The target is an ABM domain-containing protein from Neptunomonas, and the sequence used may be one domain of it. The binder is an antibody Fv, whose heavy and light chains are called HC and LC; residues are numbered sequentially along each chain as shown. All structures and effects described here are computed by a prediction model, not measured, and may not reflect real binding.

Target sequence: MTGVVEVVTFRLAEGFTEMDVAKTCEGINTLLETQAGFQYRSQSHDGKGNWFDIIYWENMQAAHAGSAVFMEHPAGKALCTLIDENTCVVRHMPVLTSTMACEASNQSA

Starting design: VH: EVKLQESGGGLVQPGGSMKLSCVASGFDFSEASMSWVRQSPEKGLEWVAEILPAGFGGATHYAESVKGKFIISRDDSKSRLYLQMNSLRAEDTGIYYCVLYVYTGTLRIYWGQGTSVTVSS VL: DIQLTQSPAFMAASPGEKVTITCSVSSSRIMGNLHWYQQKSETSPKPWIYGNSFLFSGVPVRFSGSGSGTSYSLTISSMEAEDAATYYCQQFHNDIRTFGGGTKLEIK

The target site is mostly helical (T34, Q61, H64, A65, A68, V69, M71, E72, P74, A75, K77, C80 and E85), with V90 on a strand and Q35, H73, I83 and C88 in loops. It mixes small and greasy side chains with two acids, E72 and E85, and one base, K77. In the starting model, HC F56 covers target H73, P74 and A75, while HC Y103 lies against V69, E72 and H73 and its backbone hydrogen-bonds to Q35. On the light chain, R97 forms a salt bridge with E72, D95 forms one with K77, and H93 hydrogen-bonds to E85. Each mutant below is compared with the working design, which is replaced only when a mutant is predicted to bind better.

As far as binding the target goes, HC S33A/F56V/Y103R is predicted to be strongly detrimental, and the working design stays as it was. S33 (CDR-H1) has only slight contact with target P74, but F56 (CDR-H2) and Y103 (CDR-H3) are both major contacts. The model cannot place this mutant reliably, so its new contacts cannot be read. Replacing two aromatic side chains at once may cost much of the packing on V69, H73 and P74, though the changes are not separated.

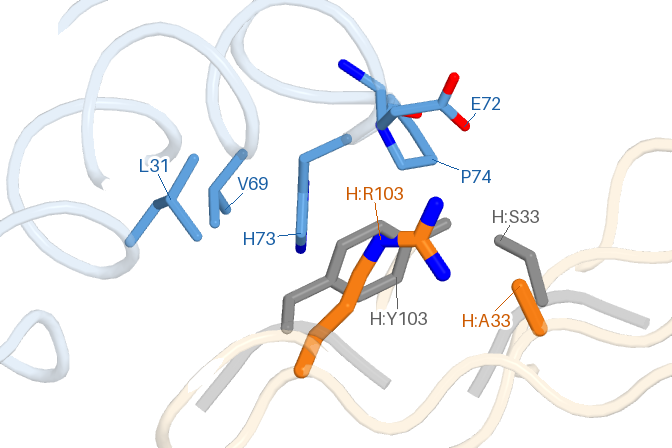
HC Y103R and S33A laid onto the earlier design's pose, with old side chains in gray, new ones in orange, and target L31, V69, E72, H73 and P74 in blue. These views use one predicted model apiece and draw its polar contacts as dashes; a bond that most other predictions lack is treated as absent in the text.

The predicted interaction between the target and the LC F56A/H93Y variant benefits, and both changes enter the working design. F56 (CDR-L2) has no steady contact before or after. H93 (CDR-L3) gives up its hydrogen bond to target E85, and Y93 makes no steady contact in its place. The gains lie elsewhere: HC T106 now packs against A65, HC L107 against V69, and the LC N33 side chain hydrogen-bonds to the backbone of M71. The contacts at the changed residues do not themselves explain the improvement.

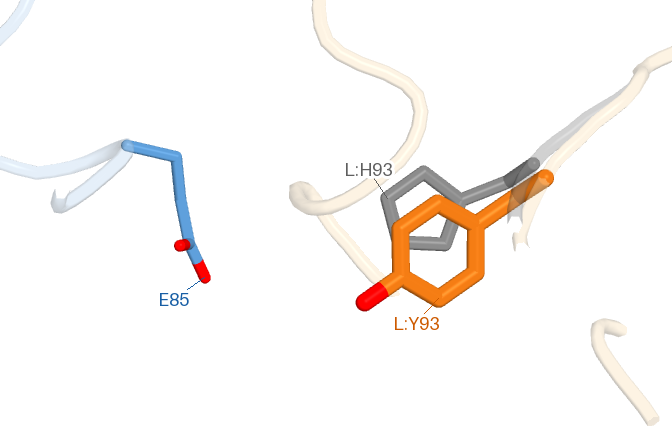
LC H93Y beside target E85.

The model suggests that HC F56I with LC F54L/R97H leaves affinity for the target much lower than before; none of the three is kept. In the working design F56 covers target H73, P74 and A75, LC F54 (CDR-L2) rests on Q61 and A65, and LC R97 (CDR-L3) pairs with E72. No reliable pose is available for the mutant. One plausible cost is the charge of R97, since histidine is a weaker partner for an acid, but the two lost aromatic rings could matter as much.

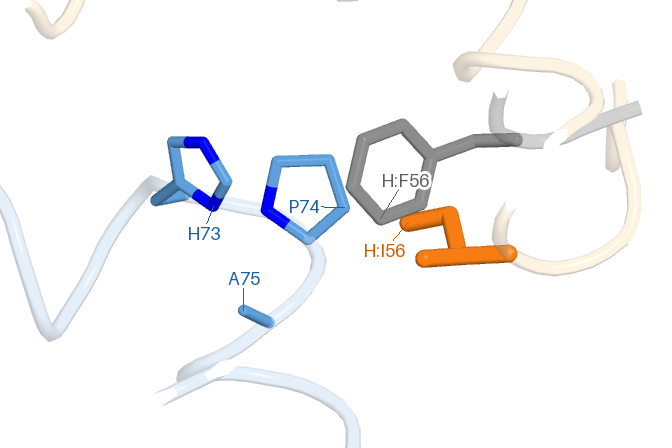
HC F56I near target H73, P74 and A75.

As far as binding the target goes, HC Y101K with LC R29T/F54S is predicted to be strongly detrimental, and the working design is retained. Two changes look favorable on paper: K101 (CDR-H3) gains a salt bridge with target E72, and T29 (CDR-L1) a hydrogen bond to E85. S54, however, keeps only slight contact with Q61, H64 and A65, where phenylalanine had packed. The small serine probably leaves this patch poorly covered, and the new polar contacts do not make up for the overall loss.

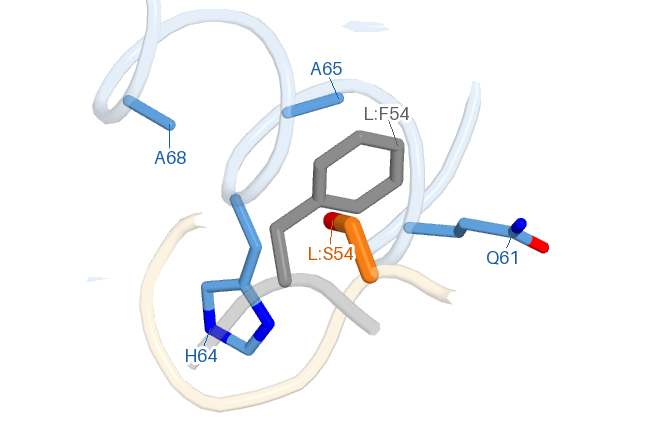
LC F54S near target Q61, H64, A65 and A68.

The predicted interaction between the target and the HC Y103F/T106G, LC F54N variant is essentially unaffected, so the working design is not updated. F103 keeps every contact listed for Y103, including the backbone hydrogen bond to target Q35. G106 (CDR-H3) loses the packing of threonine on A65 but gains a backbone hydrogen bond to Q35. N54 swaps aromatic packing for side-chain hydrogen bonds to the backbone of H64 and A65. The Y103 hydroxyl is probably dispensable, as the ring alone preserves the contacts.

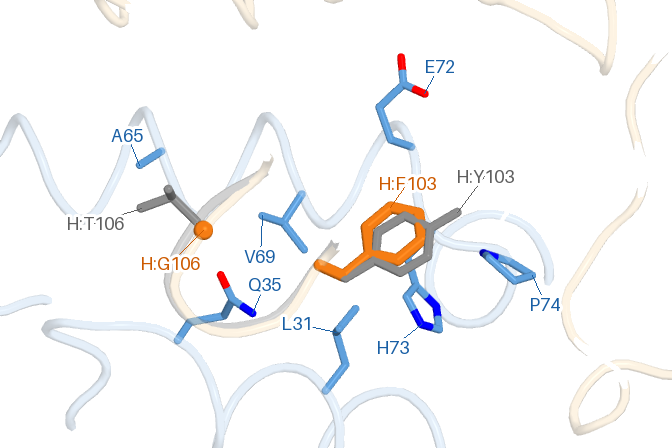
HC Y103F and T106G near target L31, Q35, A65, V69, E72, H73 and P74.

The model suggests that LC G51N/D95E leaves affinity for the target lower than before, and neither change is kept. N51 (CDR-L2) gains packing on target A68, where glycine had little contact. At position 95 (CDR-L3), glutamate has the same charge as aspartate but loses the salt bridge with K77, leaving only slight contact. The longer side chain may suit this spot less well, although the pair does not show which change is responsible.

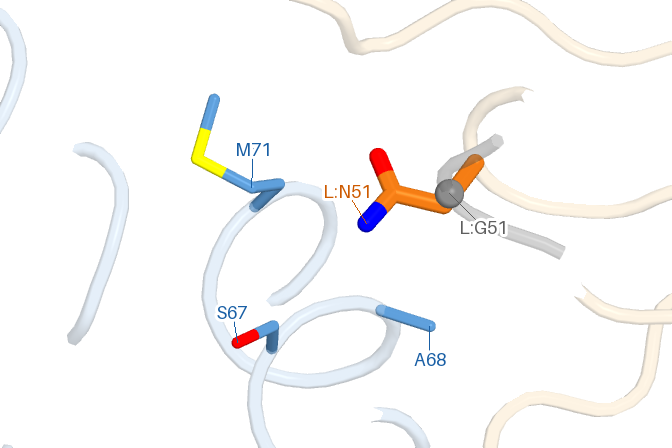
LC G51N near target S67, A68 and M71.

As far as binding the target goes, HC G105Y with LC N33T/F92P is predicted to be strongly detrimental, and the working design carries on without it. Y105 (CDR-H3) keeps the backbone pairing with target T34 and A36 and adds packing on A36. T33 (CDR-L1) still packs on M71 but loses the asparagine's hydrogen bond to that residue's backbone. P92 (CDR-L3) no longer packs on E72 and K77, and the neighboring D95 loses its salt bridge with K77. Proline's smaller surface is a likely contributor.

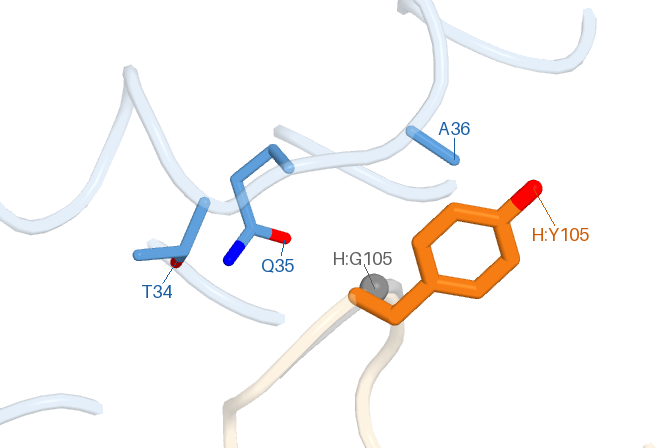
HC G105Y near target T34, Q35 and A36.

The predicted interaction between the target and the HC L52D/T106G, LC F54N variant benefits, and all three changes enter the working design. D52 (CDR-H2) still packs on target P74, as leucine did. G106 keeps only slight contact with A65 and V69, while N54 packs on H64 and hydrogen-bonds to the backbone of A65. LC N33 gains a hydrogen bond to E72, but HC G105 loses its backbone pairing with T34 and A36. T106G/F54N was neutral alongside Y103F, which hints that L52D helps, but does not isolate it.

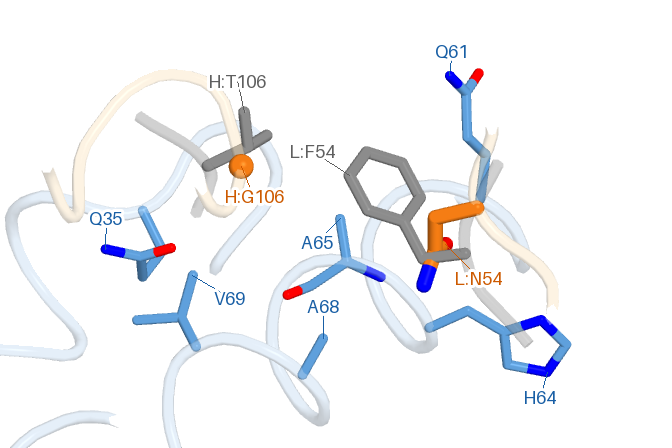
LC F54N and HC T106G near target Q35, Q61, H64, A65, A68 and V69.

The model suggests that LC N33T/Y93W leaves affinity for the target lower than before, and the working design is unchanged. N33 hydrogen-bonds to target E72 and packs on M71; T33 has only slight contact with either. Y93 hydrogen-bonds to E85 in the working design, and W93 loses that bond. LC M31 gains packing on M71, evidently without compensating. The likely cost is the loss of two polar contacts with acidic residues, though how it divides between the changes is unknown.

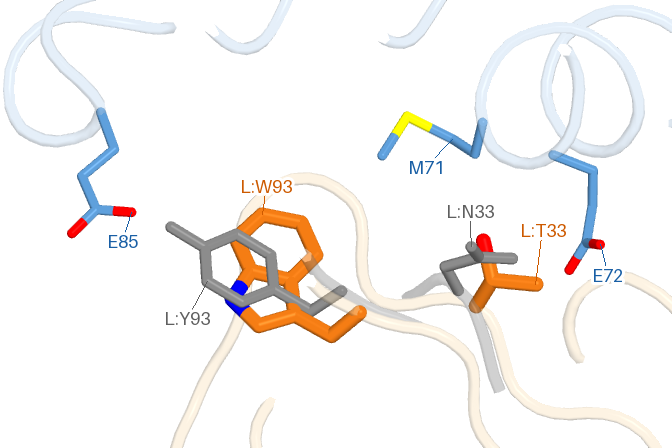
LC N33T and Y93W near target M71, E72 and E85.

As far as binding the target goes, LC R29I/M31L/Y93H is predicted to be beneficial, and the working design now includes all three. I29 has as little contact with target E85 as arginine had. L31 (CDR-L1) goes from slight contact to packing on M71, C80, I83, E85 and C88, with a backbone hydrogen bond to E85. H93, the starting residue restored, keeps the hydrogen bond to E85 and adds packing. HC D52 also gains a salt bridge with K77. Leucine probably suits this largely greasy pocket, but its share of the gain is not isolated.

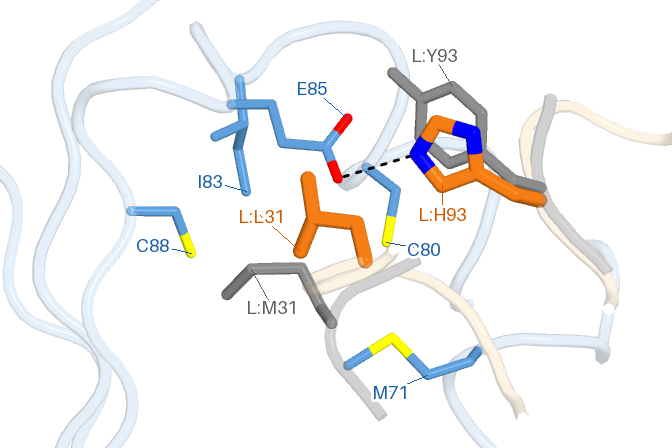
LC M31L and Y93H, with the old binder laid onto the new pose, near target M71, C80, I83, E85 and C88.

The predicted interaction between the target and the HC F56S, LC L31F/R97K variant suffers, and the working design is left alone. S56 still packs on target P74 but no longer on H73. F31 covers the same residues as leucine but loses the backbone hydrogen bond to E85. K97 keeps the positive charge of arginine, yet its salt bridge with E72 fades to slight contact. The lost salt bridge is a reasonable suspect, but the smaller side chain at HC 56 may contribute too.

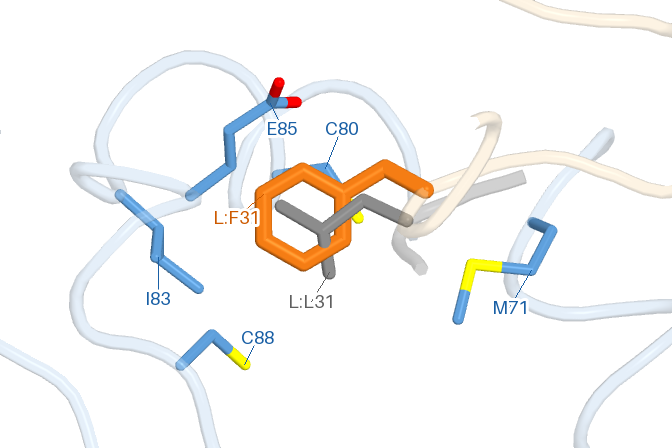
LC L31F near target M71, C80, I83, E85 and C88.

The model suggests that HC D52Y/Y103I/L107K leaves affinity for the target lower than before, and none of the changes is adopted. Y52 exchanges the salt bridge with target K77 for a hydrogen bond and packing on the same lysine, and loses its packing on P74. I103 and K107 (both CDR-H3) make no steady contact, where tyrosine had covered V69, E72 and H73 and leucine had packed on E72. Isoleucine is greasy but lacks the aromatic ring, which may be what position 103 needs.

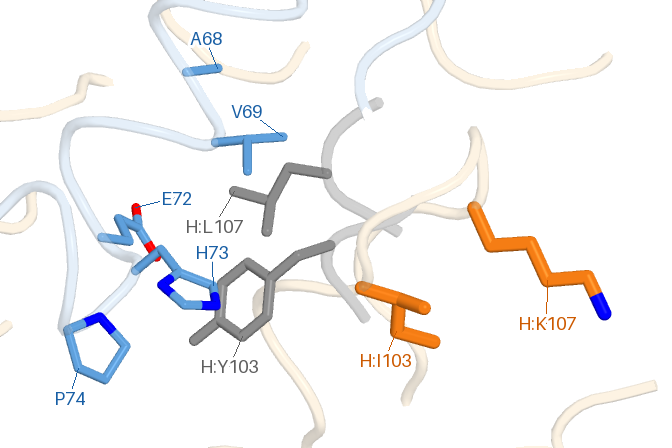
HC Y103I and L107K near target A68, V69, E72, H73 and P74.

As far as binding the target goes, LC I30T/G32S/N33L is predicted to be detrimental, and the working design keeps its CDR-L1. T30 retains the backbone hydrogen bond to target E85 but shifts its packing from E85 to C88. S32 has as little contact with M71 as glycine. L33 packs on S67, A68 and M71 but cannot replace the asparagine side chain's hydrogen bonds to E72 and the backbone of A68. That lost polarity is the likeliest cost.

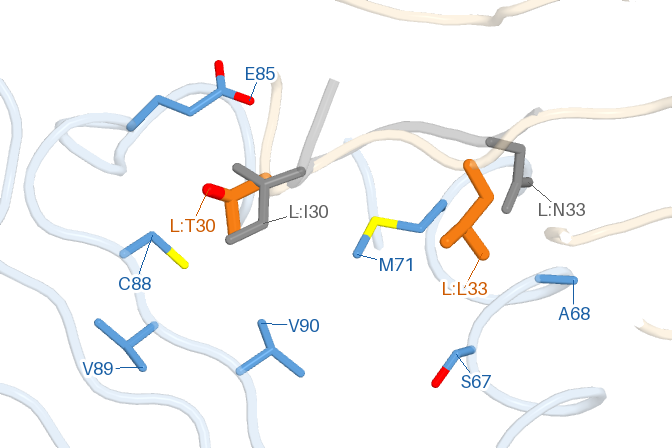
LC I30T and N33L near target S67, A68, M71, E85, C88, V89 and V90.

The predicted interaction between the target and the HC Y101W/L107V variant is essentially unaffected, so the working design stands. W101 has the same slight contact with target E72 as tyrosine. V107 moves its packing from E72 to A68 and V69, and HC Y103 gains a hydrogen bond to E72. Valine is smaller than leucine but still greasy, which probably lets it find a comparable surface.

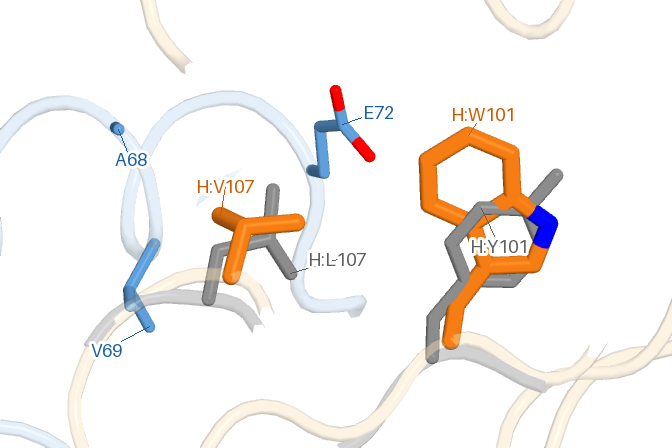
HC L107V and Y101W near target A68, V69 and E72.

The model suggests that HC Y103S/G106I with LC I30Y leaves affinity for the target much lower than before, and the working design is not altered. S103 packs only on target H73, losing V69, E72 and the backbone hydrogen bond to Q35. I106 has slight contact with V69 alone. Y30 packs on M71 and V90 but gives up both the backbone hydrogen bond to E85 and the packing there. The loss of the large aromatic side chain at 103 probably matters, though all three changes may contribute.

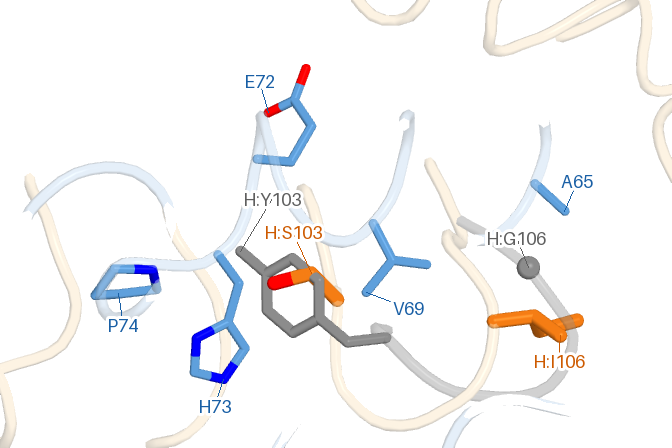
HC Y103S and G106I near target A65, V69, E72, H73 and P74.

As far as binding the target goes, LC F92L/D95N is predicted to be neutral, and the working design is kept. L92 still packs on target E72 but no longer on K77. N95 replaces the salt bridge with K77 by a hydrogen bond and packing, while HC D52 loses its own salt bridge with that lysine. A polar, uncharged side chain at 95 can apparently still serve K77.

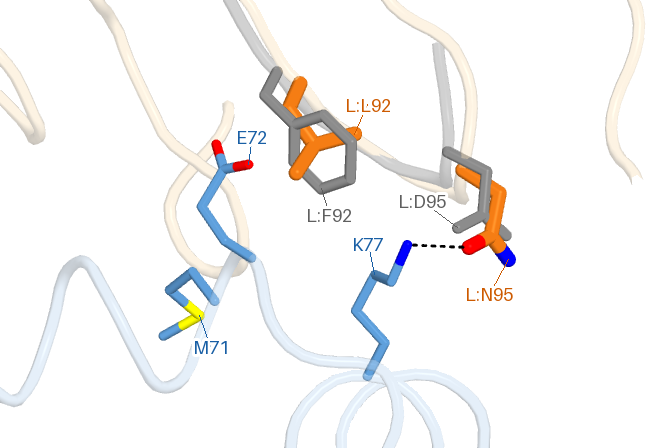
LC F92L and D95N near target M71, E72 and K77.

The working design at this point is the overall best, and is predicted to bind far better than the starting design. It differs from the start by HC L52D/T106G and LC R29I/M31L/F54N/F56A, with LC H93 back to its original identity.

Final design: VH: EVKLQESGGGLVQPGGSMKLSCVASGFDFSEASMSWVRQSPEKGLEWVAEIDPAGFGGATHYAESVKGKFIISRDDSKSRLYLQMNSLRAEDTGIYYCVLYVYTGGLRIYWGQGTSVTVSS VL: DIQLTQSPAFMAASPGEKVTITCSVSSSIILGNLHWYQQKSETSPKPWIYGNSNLASGVPVRFSGSGSGTSYSLTISSMEAEDAATYYCQQFHNDIRTFGGGTKLEIK

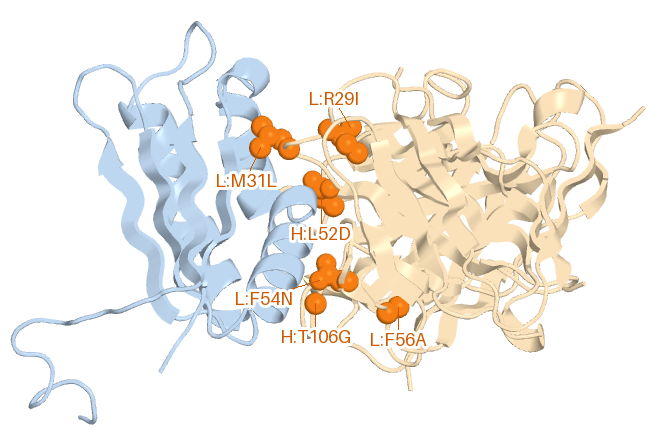
The whole final complex, with the target in pale blue, the binder in pale orange, and side chains that differ from the start as orange spheres.

Taken together, the predictions favor a binder that matches a greasy helical surface while answering its charges. HC 103 appears to want an aromatic ring: phenylalanine is tolerated, whereas arginine, isoleucine and serine all occur in weaker mutants. HC F56 is best left as it is, since valine, isoleucine and serine each accompany a loss. HC 107 accepts leucine or valine, but lysine appears only in a weaker mutant. Against target K77, aspartate at HC 52 and aspartate or asparagine at LC 95 are favored, while glutamate at LC 95 is doubtful.

On the light chain, N33 is favored for its hydrogen-bonding side chain; both threonine and leucine there coincide with losses. L31 fills the pocket around target M71, C80, I83 and C88, and R97 answers E72 better than histidine or lysine appears to. Position 93 does well with histidine and tolerates tyrosine, but tryptophan is suspect. Position 92 takes phenylalanine or leucine, with proline best avoided, and N54 seems a better choice than serine or leucine. Most of these changes were made in combination, so the lessons about single positions remain tentative.